User: The target is a DUF2917 domain-containing protein from Burkholderiales.

Target sequence: MPARRHQEHTMLIDVPRTRLLLQRGQISRLPEARATHLCSASGTLWITIDHDSRDIVLEPGQCFVVQTDEAVTVSALSGPAVLDLRPAAAGARQ

Starting antibody Fv, numbered sequentially along each chain: VH: QVQLVQSGAEVKKPGSSVKVSCKASGYTFTNYFSSWVRQAPGQGLEYLGIILPLYLLINYNEKFKGRVTITADKSTSTAYMELSSLRSEDTAVYYCARDNTGSYGDDKYDNVWGQGTMVTVSS VL: DVVMTQSPLSLPVTLGQPASISCRSSQSFDDEDALRFFYWFQQRPGQSPRRLIYEASNLDSGVPDRFSGSGSGTDFTLKISRVEAEDVGVYYCMQLFNNQGTFGQGTKLEIK

The predicted pose of the binder on its target:
């Protein structure tokens, strides 16, 4: 019986997941990424956040949740990497 | 029901700029890539760049970096492409498209192109 | 920079016969997810382009099942099992990485 699943599916369809293939040293800048899960689907990602001194490194399968309005920069550290962007839509729980 | 409507044809002089608009309707504009592609007369397709308004993710074709600016107005569901320092070789039809490349699972709903905007650069 | 090379550039075909278009990328993507960024487009005379195939082999909505795509690594193929008059146009392969697309030169399909 898909009735309740239909409504939840409709809400989730409006915010698609995005994958980005980054070559070594290429960057992707995300000025508005609050609440987004940034995950490595493959390769090693290096994440920096404006006005934040941390260097965040994601190995495959690891994720980082953006908890700031500051711009985020993601780069492929040691070779090609795939960045998976997962929005924090309703129902996105761990 | 998904539609992209572009602004009208432009005739420009070398050295000037052009800004083409692309009004989206029938879908949640911010959640999909908007891409810009051009086609010179008798030639193939060439990407200019892409924007995903949800994250303000913008990437440009390196050939045009420094001359192209891609923006979006979320309140009007409109994407813009501005090309500066125009040359005669920039004469082309400029297309916007809703592009869901790189997204999981829903690509079958999103292949929509605007009608194209002819930009002619001549002295 | 990535270069996409199509062959042939001109493809005259008899109605009802098969057609095959090849595309080679100058850069190999051996990662399982890299195929997600390979596409085929069709542009009929006087029309805007439209996407036919995404992720190298998946048909877009409304595309007839006589179209198919395959490939891996650097070599990709678009096939039409039986060409119809409506298939006339130019076909482009495209690969998108870091959100930058690169189109092939185009293959003009004509009915002879």
């Amino acid at each position: 019986m898909p009735a309740r699943r239909h409504q939840e599916h409709t809400m989730l369809i409006d915010v698609p997941r995005t994958r980005l293939l980054l070559q070594r040293g290429q960057i992707s800048r995300l000025p508005e990424a609050r609440a987004t899960h940034l995950c490595s689907a493959s390769g090693t990602l290096w994440i920096t956040i404006d006005h934040d001194s941390r260097d965040i490194v994601l190995e495959p399968g690891q994720c980082f949740v953006v908890q700031t309005d500051e711009a985020v920069t993601v780069s492929a550290l040691s070779g090609p990497a795939v960045l998976d962007l997962r929005p924090a839509a309703a129902g996105a729980r761990q | 029901q998904v539609q992209l409507v572009q602004s009208g044809a432009e005739v420009k002089k070398p050295g000037s700029s052009v800004k083409v608009s692309c009004k989206a309707s029938g879908y949640t504009f911010t959640n999909y890539f908007s891409s810009w592609v051009r086609q010179a007369p008798g030639q193939g397709l060439e990407y200019l760049g892409i924007i995903l308004p949800l994250y303000l993710l913008i990437n440009y074709n390196e050939k045009f970096k420094g001359r192209v600016t891609i923006t979006a107005d979320k309140s009007t569901s409109t994407a813009y492409m501005e090309l500066s320092s125009l040359r005669s070789e920039d004469t082309a039809v400029y297309y916007c498209a809703r592009d869901n490349t790189g997204s999981y699972g829903d690509d079958k709903y999103d292949n929509v192109w605007g009608q194209g905007t002819m930009v002619t650069v001549s002295s | 920079d990535v270069v996409m090379t199509q062959s042939p550039l001109s493809l005259p075909v008899t109605l009802g016969q098969p057609a095959s278009i090849s595309c080679r990328s100058s850069q190999s993507f051996d990662d399982e997810d890299a195929l997600r960024f390979f596409y085929w487009f069709q542009q009929r005379p006087g029309q805007s382009p439209r996407r036919l195939i995404y992720e190298a082999s998946n048909l877009d909505s409304g595309v007839p099942d006589r179209f198919s795509g395959s490939g891996s690594g650097t070599d990709f193929t678009l096939k039409i099992s039986r060409v119809e008059a409506e298939d006339v146009g130019v076909y482009y392969c495209m690969q998108l990485f870091n959100n930058q697309g690169t189109f092939g030169q185009g293959t003009k399909l004509e009915i002879k």

Advisor: All structures and binding outcomes discussed here are computed, not measured.

User: Light-chain Arg36, in CDR-L1, grazes target Arg19. What happens to affinity with Arg36 to Asp?

Advisor: Predicted affinity holds steady. Asp36 forms a salt bridge with target Arg19, and light-chain Asn98 gains a hydrogen bond to the backbone of target Ile27. The cost of stripping water from the charges may cancel the attraction. The starting design stays.

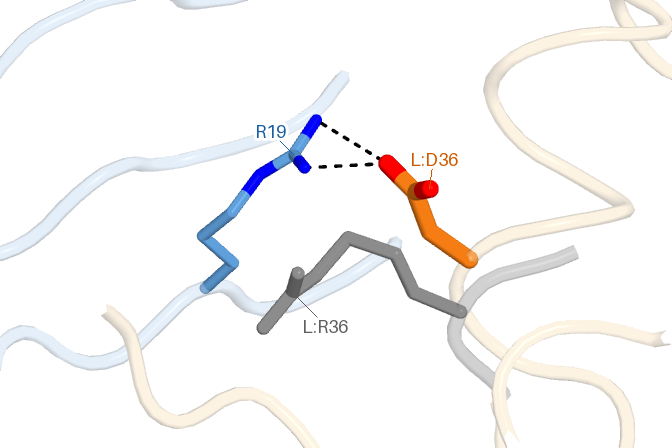
Light-chain Arg36 to Asp beside target Arg19, with the old side chain gray, the new one orange and target residues blue. Dashes in these pictures mark polar contacts in a single prediction; the text follows the consensus of the predictions, so the two can differ.

User: Heavy-chain Leu56, in CDR-H2, rests against target Pro31 and Glu32. What's Leu56 to Phe likely to do to binding?

Advisor: Likely nothing, by prediction. The ring meets the same residues, so its extra bulk seems to add little. Leu56 stays.

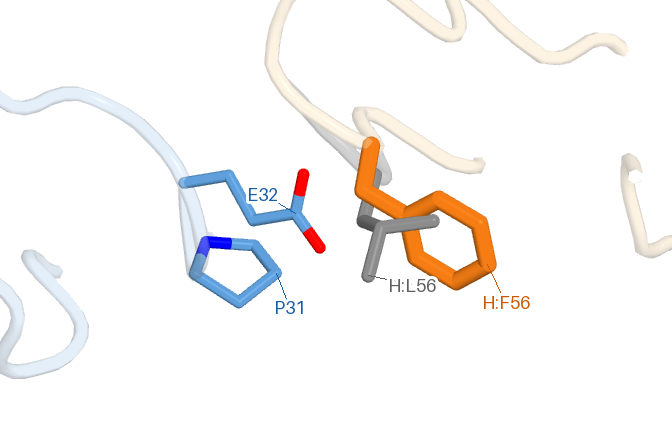
Heavy-chain Leu56 to Phe beside target Pro31 and Glu32.

User: Heavy-chain Asn31, in CDR-H1, brushes target Val15 and Pro16. Does the Asn31 to Ser mutant hold on as well as before?

Advisor: Yes, just as well in the model. Ser31 settles against target Pro16, heavy-chain Leu52 meets target Thr18, and light-chain Asn98 hydrogen-bonds to the backbone of target Ile27. These adjustments appear too minor to matter, and the mutation is dropped.

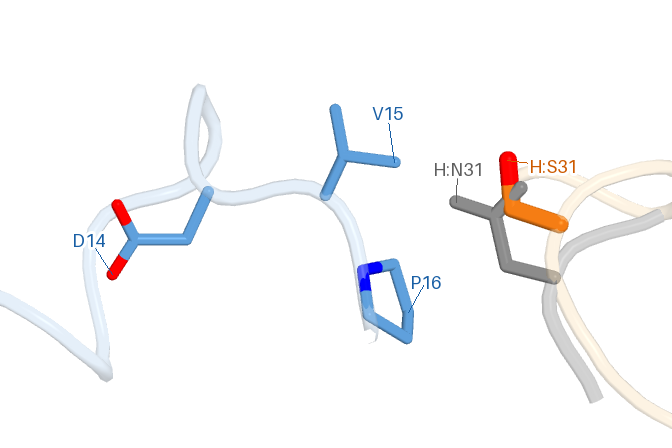
Heavy-chain Asn31 to Ser near target Asp14, Val15 and Pro16.

User: Heavy-chain Tyr104, in CDR-H3, lies against target Arg17 and Arg19 and hydrogen-bonds to both, backbone to backbone with Arg17. After Tyr104 to Phe, how well does the antibody bind?

Advisor: Probably about as well as before, the model says. Phe104 keeps only the packing against target Arg19, suggesting those hydrogen bonds are dispensable. Tyr104 stays.

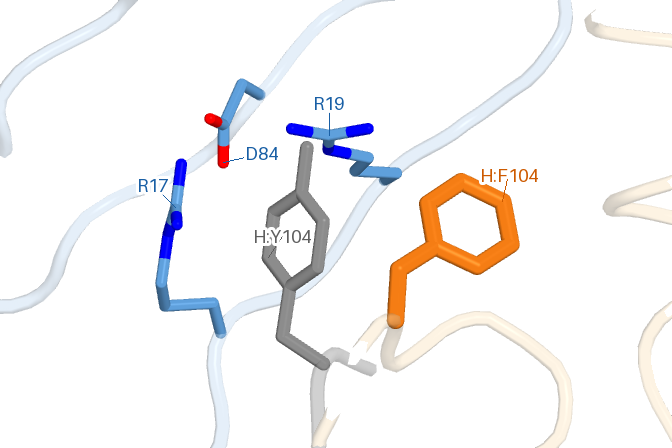
Heavy-chain Tyr104 to Phe with target Arg17, Arg19 and Asp84.

User: Light-chain Asn98, in CDR-L3, shares a backbone hydrogen bond with target Leu21 and contacts Leu22 and Gln26. Is Asn98 to Asp a gain or a loss?

Advisor: Seemingly a wash for predicted binding. Asp98 makes no lasting target contact, so the contacts don't explain the tolerance. It isn't kept.

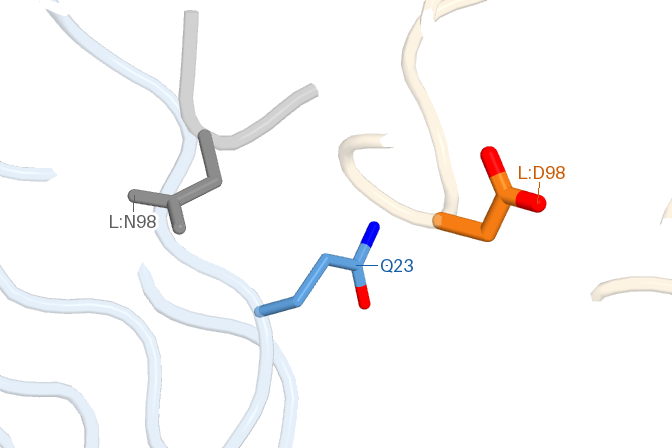
Light-chain Asn98 to Asp near target Gln23, with the old binder overlaid on the new pose.

User: Heavy-chain Leu52, in CDR-H2, skims target Thr18, while heavy-chain Gly102, in CDR-H3, pairs its backbone with target Arg19. What happens to affinity with Leu52 to Arg plus Gly102 to Asp?

Advisor: Predicted affinity falls sharply, and the pair is rejected. The model cannot place this mutant reliably, so its contacts are unknown. Burying new charges or crowding the backbone pairing could be responsible, but neither mutation can be blamed alone.

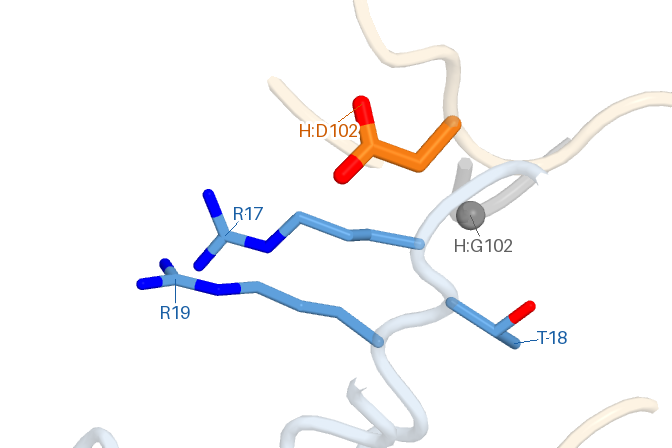
Heavy-chain Gly102 to Asp, overlaid on the earlier design's pose, near target Arg17, Thr18 and Arg19.

User: Light-chain Asp31, in CDR-L1, has no consistent target contact. What's Asp31 to Asn likely to do?

Advisor: Likely nothing to modelled binding. Asn31 just reaches target Ser42, probably too peripheral for the lost charge to matter. The starting design remains the best design so far.

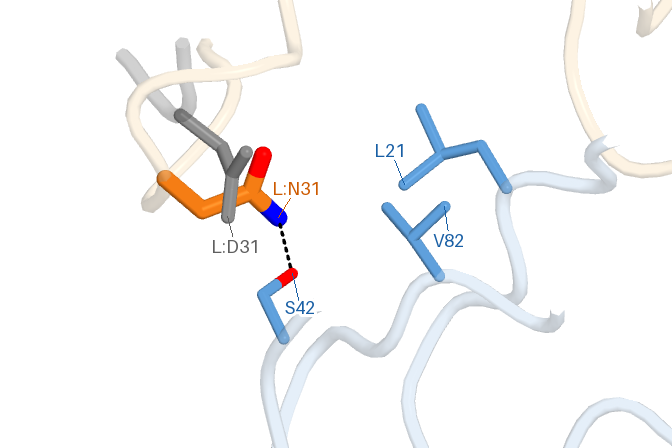
Light-chain Asp31 to Asn with target Leu21, Ser42 and Val82.

User: Light-chain Phe37, in CDR-L1, covers target Arg19 and Leu21, and light-chain Phe97, in CDR-L3, covers target Leu21 and Gln23. With Phe37 to Asn and Phe97 to Val, does the mutant hold on as well?

Advisor: Yes, and it is predicted to hold even better, becoming the best design so far. Asn37 only grazes target Leu21, and Val97 target Gln23. However, heavy-chain Asn31, Tyr104 and Tyr109 gain packing against target Val15, Leu21 and Pro16, respectively. Removing bulk may let the heavy chain settle closer, though this mutant cannot apportion the credit.

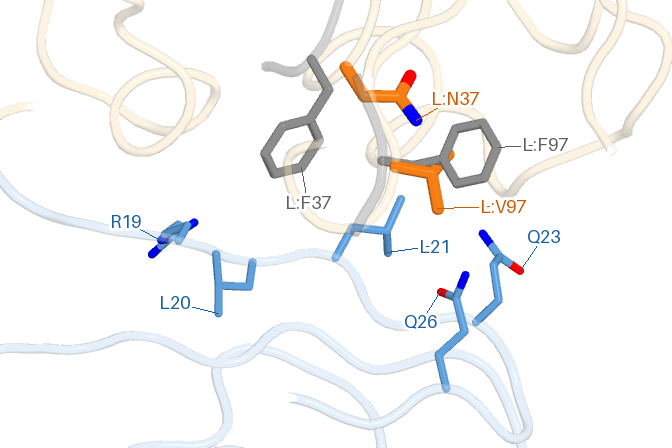
Light-chain Phe37 to Asn and Phe97 to Val near target Arg19, Leu21 and Gln23.

User: Heavy-chain Tyr55, in CDR-H2, pairs its backbone with target Glu32 and presses against Thr36 and Leu85. Light-chain Asn98 now only brushes target Leu21 and Gln26. After Tyr55 to Phe and Asn98 to Tyr, how well does the antibody bind?

Advisor: Far less well, by prediction, so both are discarded. No trustworthy pose emerges. The missing hydroxyl, the added bulk in CDR-L3, or both could be the cause.

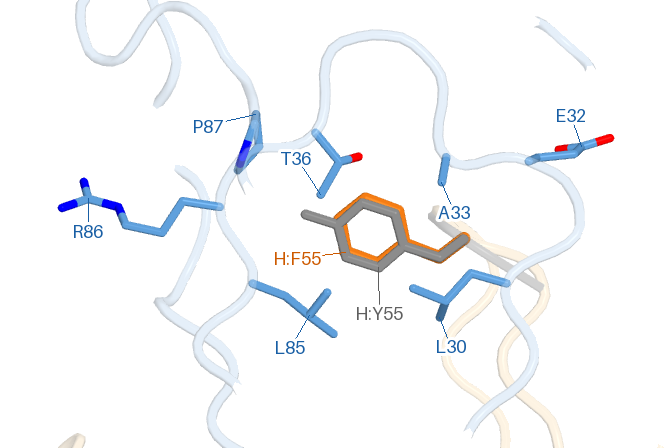
Heavy-chain Tyr55 to Phe near target Glu32, Thr36 and Leu85.

User: Heavy-chain Tyr104 currently leans on target Arg19 and Leu21. Is Tyr104 to Ser a gain or a loss?

Advisor: Seemingly a loss in computed binding, so Tyr104 stays. Ser104 hydrogen-bonds to the backbone of target Arg17 and contacts Arg17 and Thr18. Light-chain Asn98 gains packing with target Gln26, while heavy-chain Asn31 loses it with target Val15. The ring may be needed to cover target Leu21 while light-chain Asn37 hardly does.

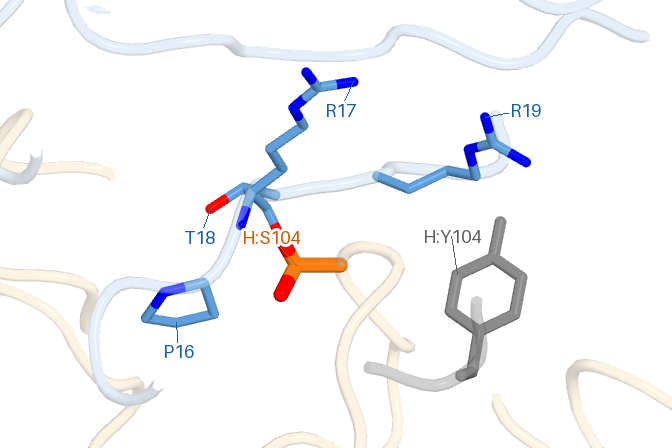
Heavy-chain Tyr104 to Ser along target Pro16 through Arg19, with the old binder overlaid on the new pose.

User: Heavy-chain Tyr55 still engages target Glu32, Thr36 and Leu85. What happens to affinity with Tyr55 to Leu?

Advisor: Predicted affinity falls, and Tyr55 is retained. Leu55 only skims target Leu30 through Ala33 and Thr36, without the backbone bond. Heavy-chain packing against target Val15, Pro16 and Leu20 also slips, suggesting the tyrosine steadies the wider interface.

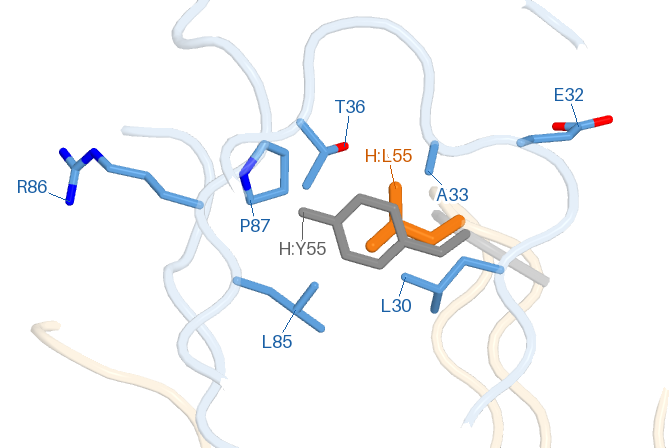
Heavy-chain Tyr55 to Leu near target Leu30, Glu32, Thr36 and Leu85.

User: Light-chain Asn37 makes only glancing contact with target Leu21. What's Asn37 to Phe likely to do?

Advisor: Likely enhance predicted binding, making this the best design so far. The pose shifts, and the restored ring spans target Arg19, Leu20, Leu21 and Val82, a largely hydrophobic patch that probably suits it. Heavy-chain Phe33 replaces heavy-chain Leu57 against target Leu20, heavy-chain Tyr104 trades target Leu21 for Arg17, and light-chain Gln27 hydrogen-bonds to target Gln23. Only light-chain Phe97 to Val now differs from the start, which isolates it as favorable.

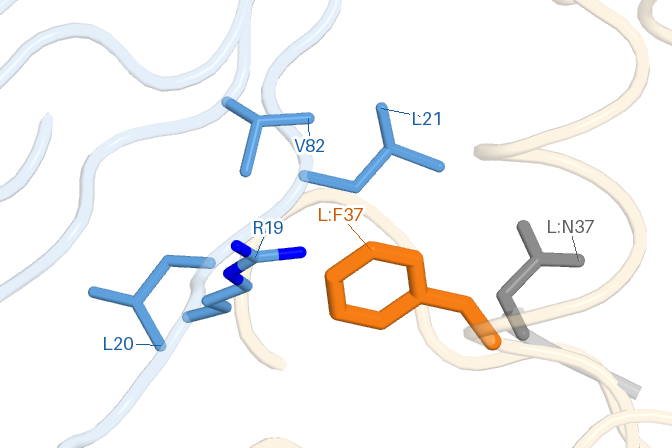
Light-chain Asn37 to Phe with target Arg19, Leu20, Leu21 and Val82.

User: Heavy-chain Tyr104 now sits against target Arg17 and Arg19. In this setting, does the Tyr104 to Ser mutant hold on as well?

Advisor: Yes, just as well in the model, though it isn't adopted. Ser104 merely grazes target Arg19, and light-chain Arg36 loses its packing there. With light-chain Phe37 covering target Leu21, the tyrosine seems expendable.

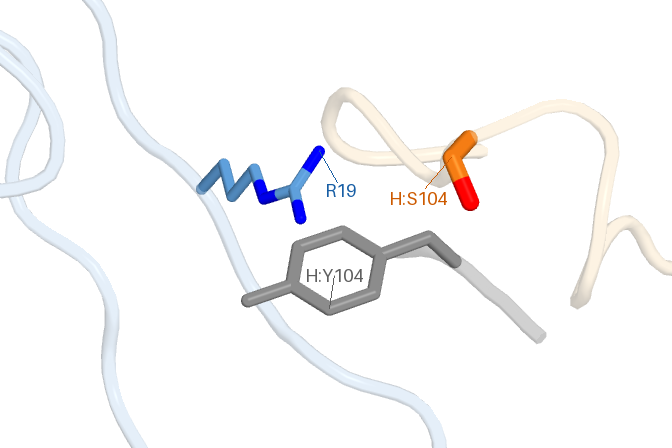
Heavy-chain Tyr104 to Ser beside target Arg19, with the old binder overlaid on the new pose.

User: Heavy-chain Leu56 still contacts target Pro31 and Glu32. After Leu56 to Gly, how well does the antibody bind?

Advisor: It is expected to bind better, and becomes the best design so far. Gly56 lightly touches target Arg29, Pro31 and Glu32. Heavy-chain Asn31 gains packing with target Val15, while heavy-chain Tyr104 loses it with target Arg17. Since Phe offers no advantage over Leu here, glycine may help by letting the loop relax beside heavy-chain Tyr55.

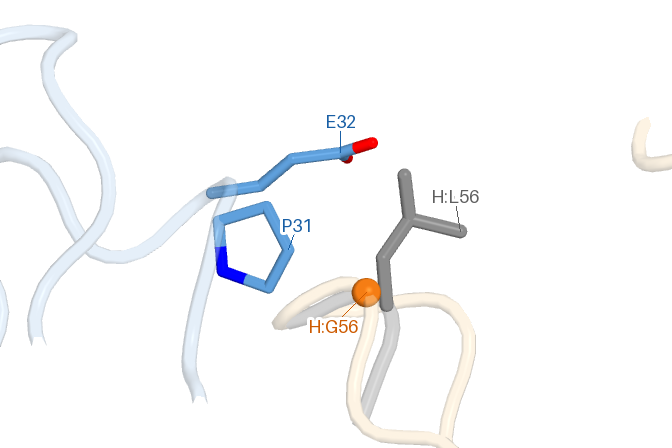
Heavy-chain Leu56 to Gly beside target Pro31 and Glu32.

User: In CDR-H3, heavy-chain Tyr104 rests on target Arg19, and heavy-chain Lys108 has no stable target contact. Is Tyr104 to Ser with Lys108 to Tyr a gain or a loss?

Advisor: Seemingly a gain in predicted binding, and both are kept. Ser104 just brushes target Arg17 and Tyr108 makes no persistent contact, so the contacts don't explain it. Shedding a positive charge might suit this arginine-bearing surface, but neither mutation is tested alone in this background.

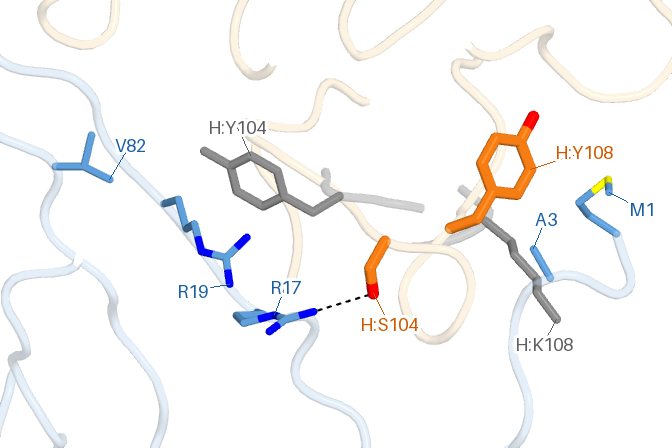
Heavy-chain Tyr104 to Ser and Lys108 to Tyr with target Arg17, Arg19 and Val82.

User: In CDR-L3, light-chain Leu96 grazes target Leu21, while light-chain Asn99 contacts target Leu20 and hydrogen-bonds to Ser28. What happens to affinity with Leu96 to Val and Asn99 to Gln?

Advisor: Predicted affinity holds steady, so neither is kept. The old contacts persist, and Gln99 adds packing against target Ser28 and a hydrogen bond to the backbone of target Ile27. Ordering a longer side chain may offset those additions.

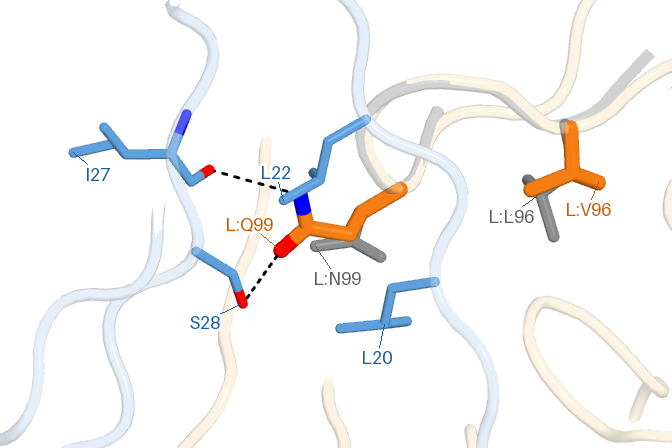
Light-chain Leu96 to Val and Asn99 to Gln with target Leu20, Leu22, Ile27 and Ser28.

User: Which design is best overall?

Advisor: The one carrying light-chain Phe97 to Val with heavy-chain Leu56 to Gly, Tyr104 to Ser and Lys108 to Tyr. It is predicted to bind far better than the start, with a confidently modelled interface.

Final sequence: VH: QVQLVQSGAEVKKPGSSVKVSCKASGYTFTNYFSSWVRQAPGQGLEYLGIILPLYGLINYNEKFKGRVTITADKSTSTAYMELSSLRSEDTAVYYCARDNTGSSGDDYYDNVWGQGTMVTVSS VL: DVVMTQSPLSLPVTLGQPASISCRSSQSFDDEDALRFFYWFQQRPGQSPRRLIYEASNLDSGVPDRFSGSGSGTDFTLKISRVEAEDVGVYYCMQLVNNQGTFGQGTKLEIK

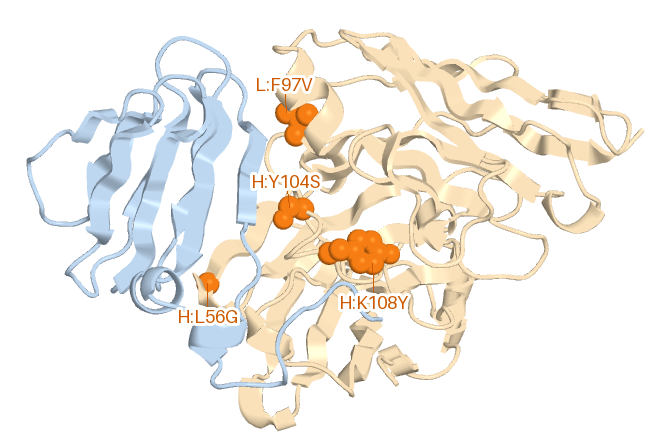
The final complex, with the target pale blue, the binder pale orange and side chains that differ from the start as orange spheres.

User: What does this target want from a binder?

Advisor: The predictions favor aromatic cover along target Thr18 through Leu21, supplied by light-chain Phe37 and Phe29 and heavy-chain Phe33. They also favor tyrosine at heavy-chain 55, against target Thr36 and Leu85 and backbone-paired with Glu32. Polar contacts surround these patches: light-chain Asn98 hydrogen-bonds to target Leu21 and Gln23, while heavy-chain Lys74 and Asp107, both untested, form salt bridges with target Glu32 and Arg17.

Smaller residues are favored nearby, Val at light-chain 97 and Gly at heavy-chain 56, and heavy-chain Ser104 and Tyr108 are favored as a pair. The predictions discourage Leu at heavy-chain 55 and losing the rings at both light-chain 37 and heavy-chain 104. They strongly discourage heavy-chain Arg52 with Asp102, and heavy-chain Phe55 with light-chain Tyr98. An added salt bridge or hydrogen bond does not by itself ensure better predicted binding.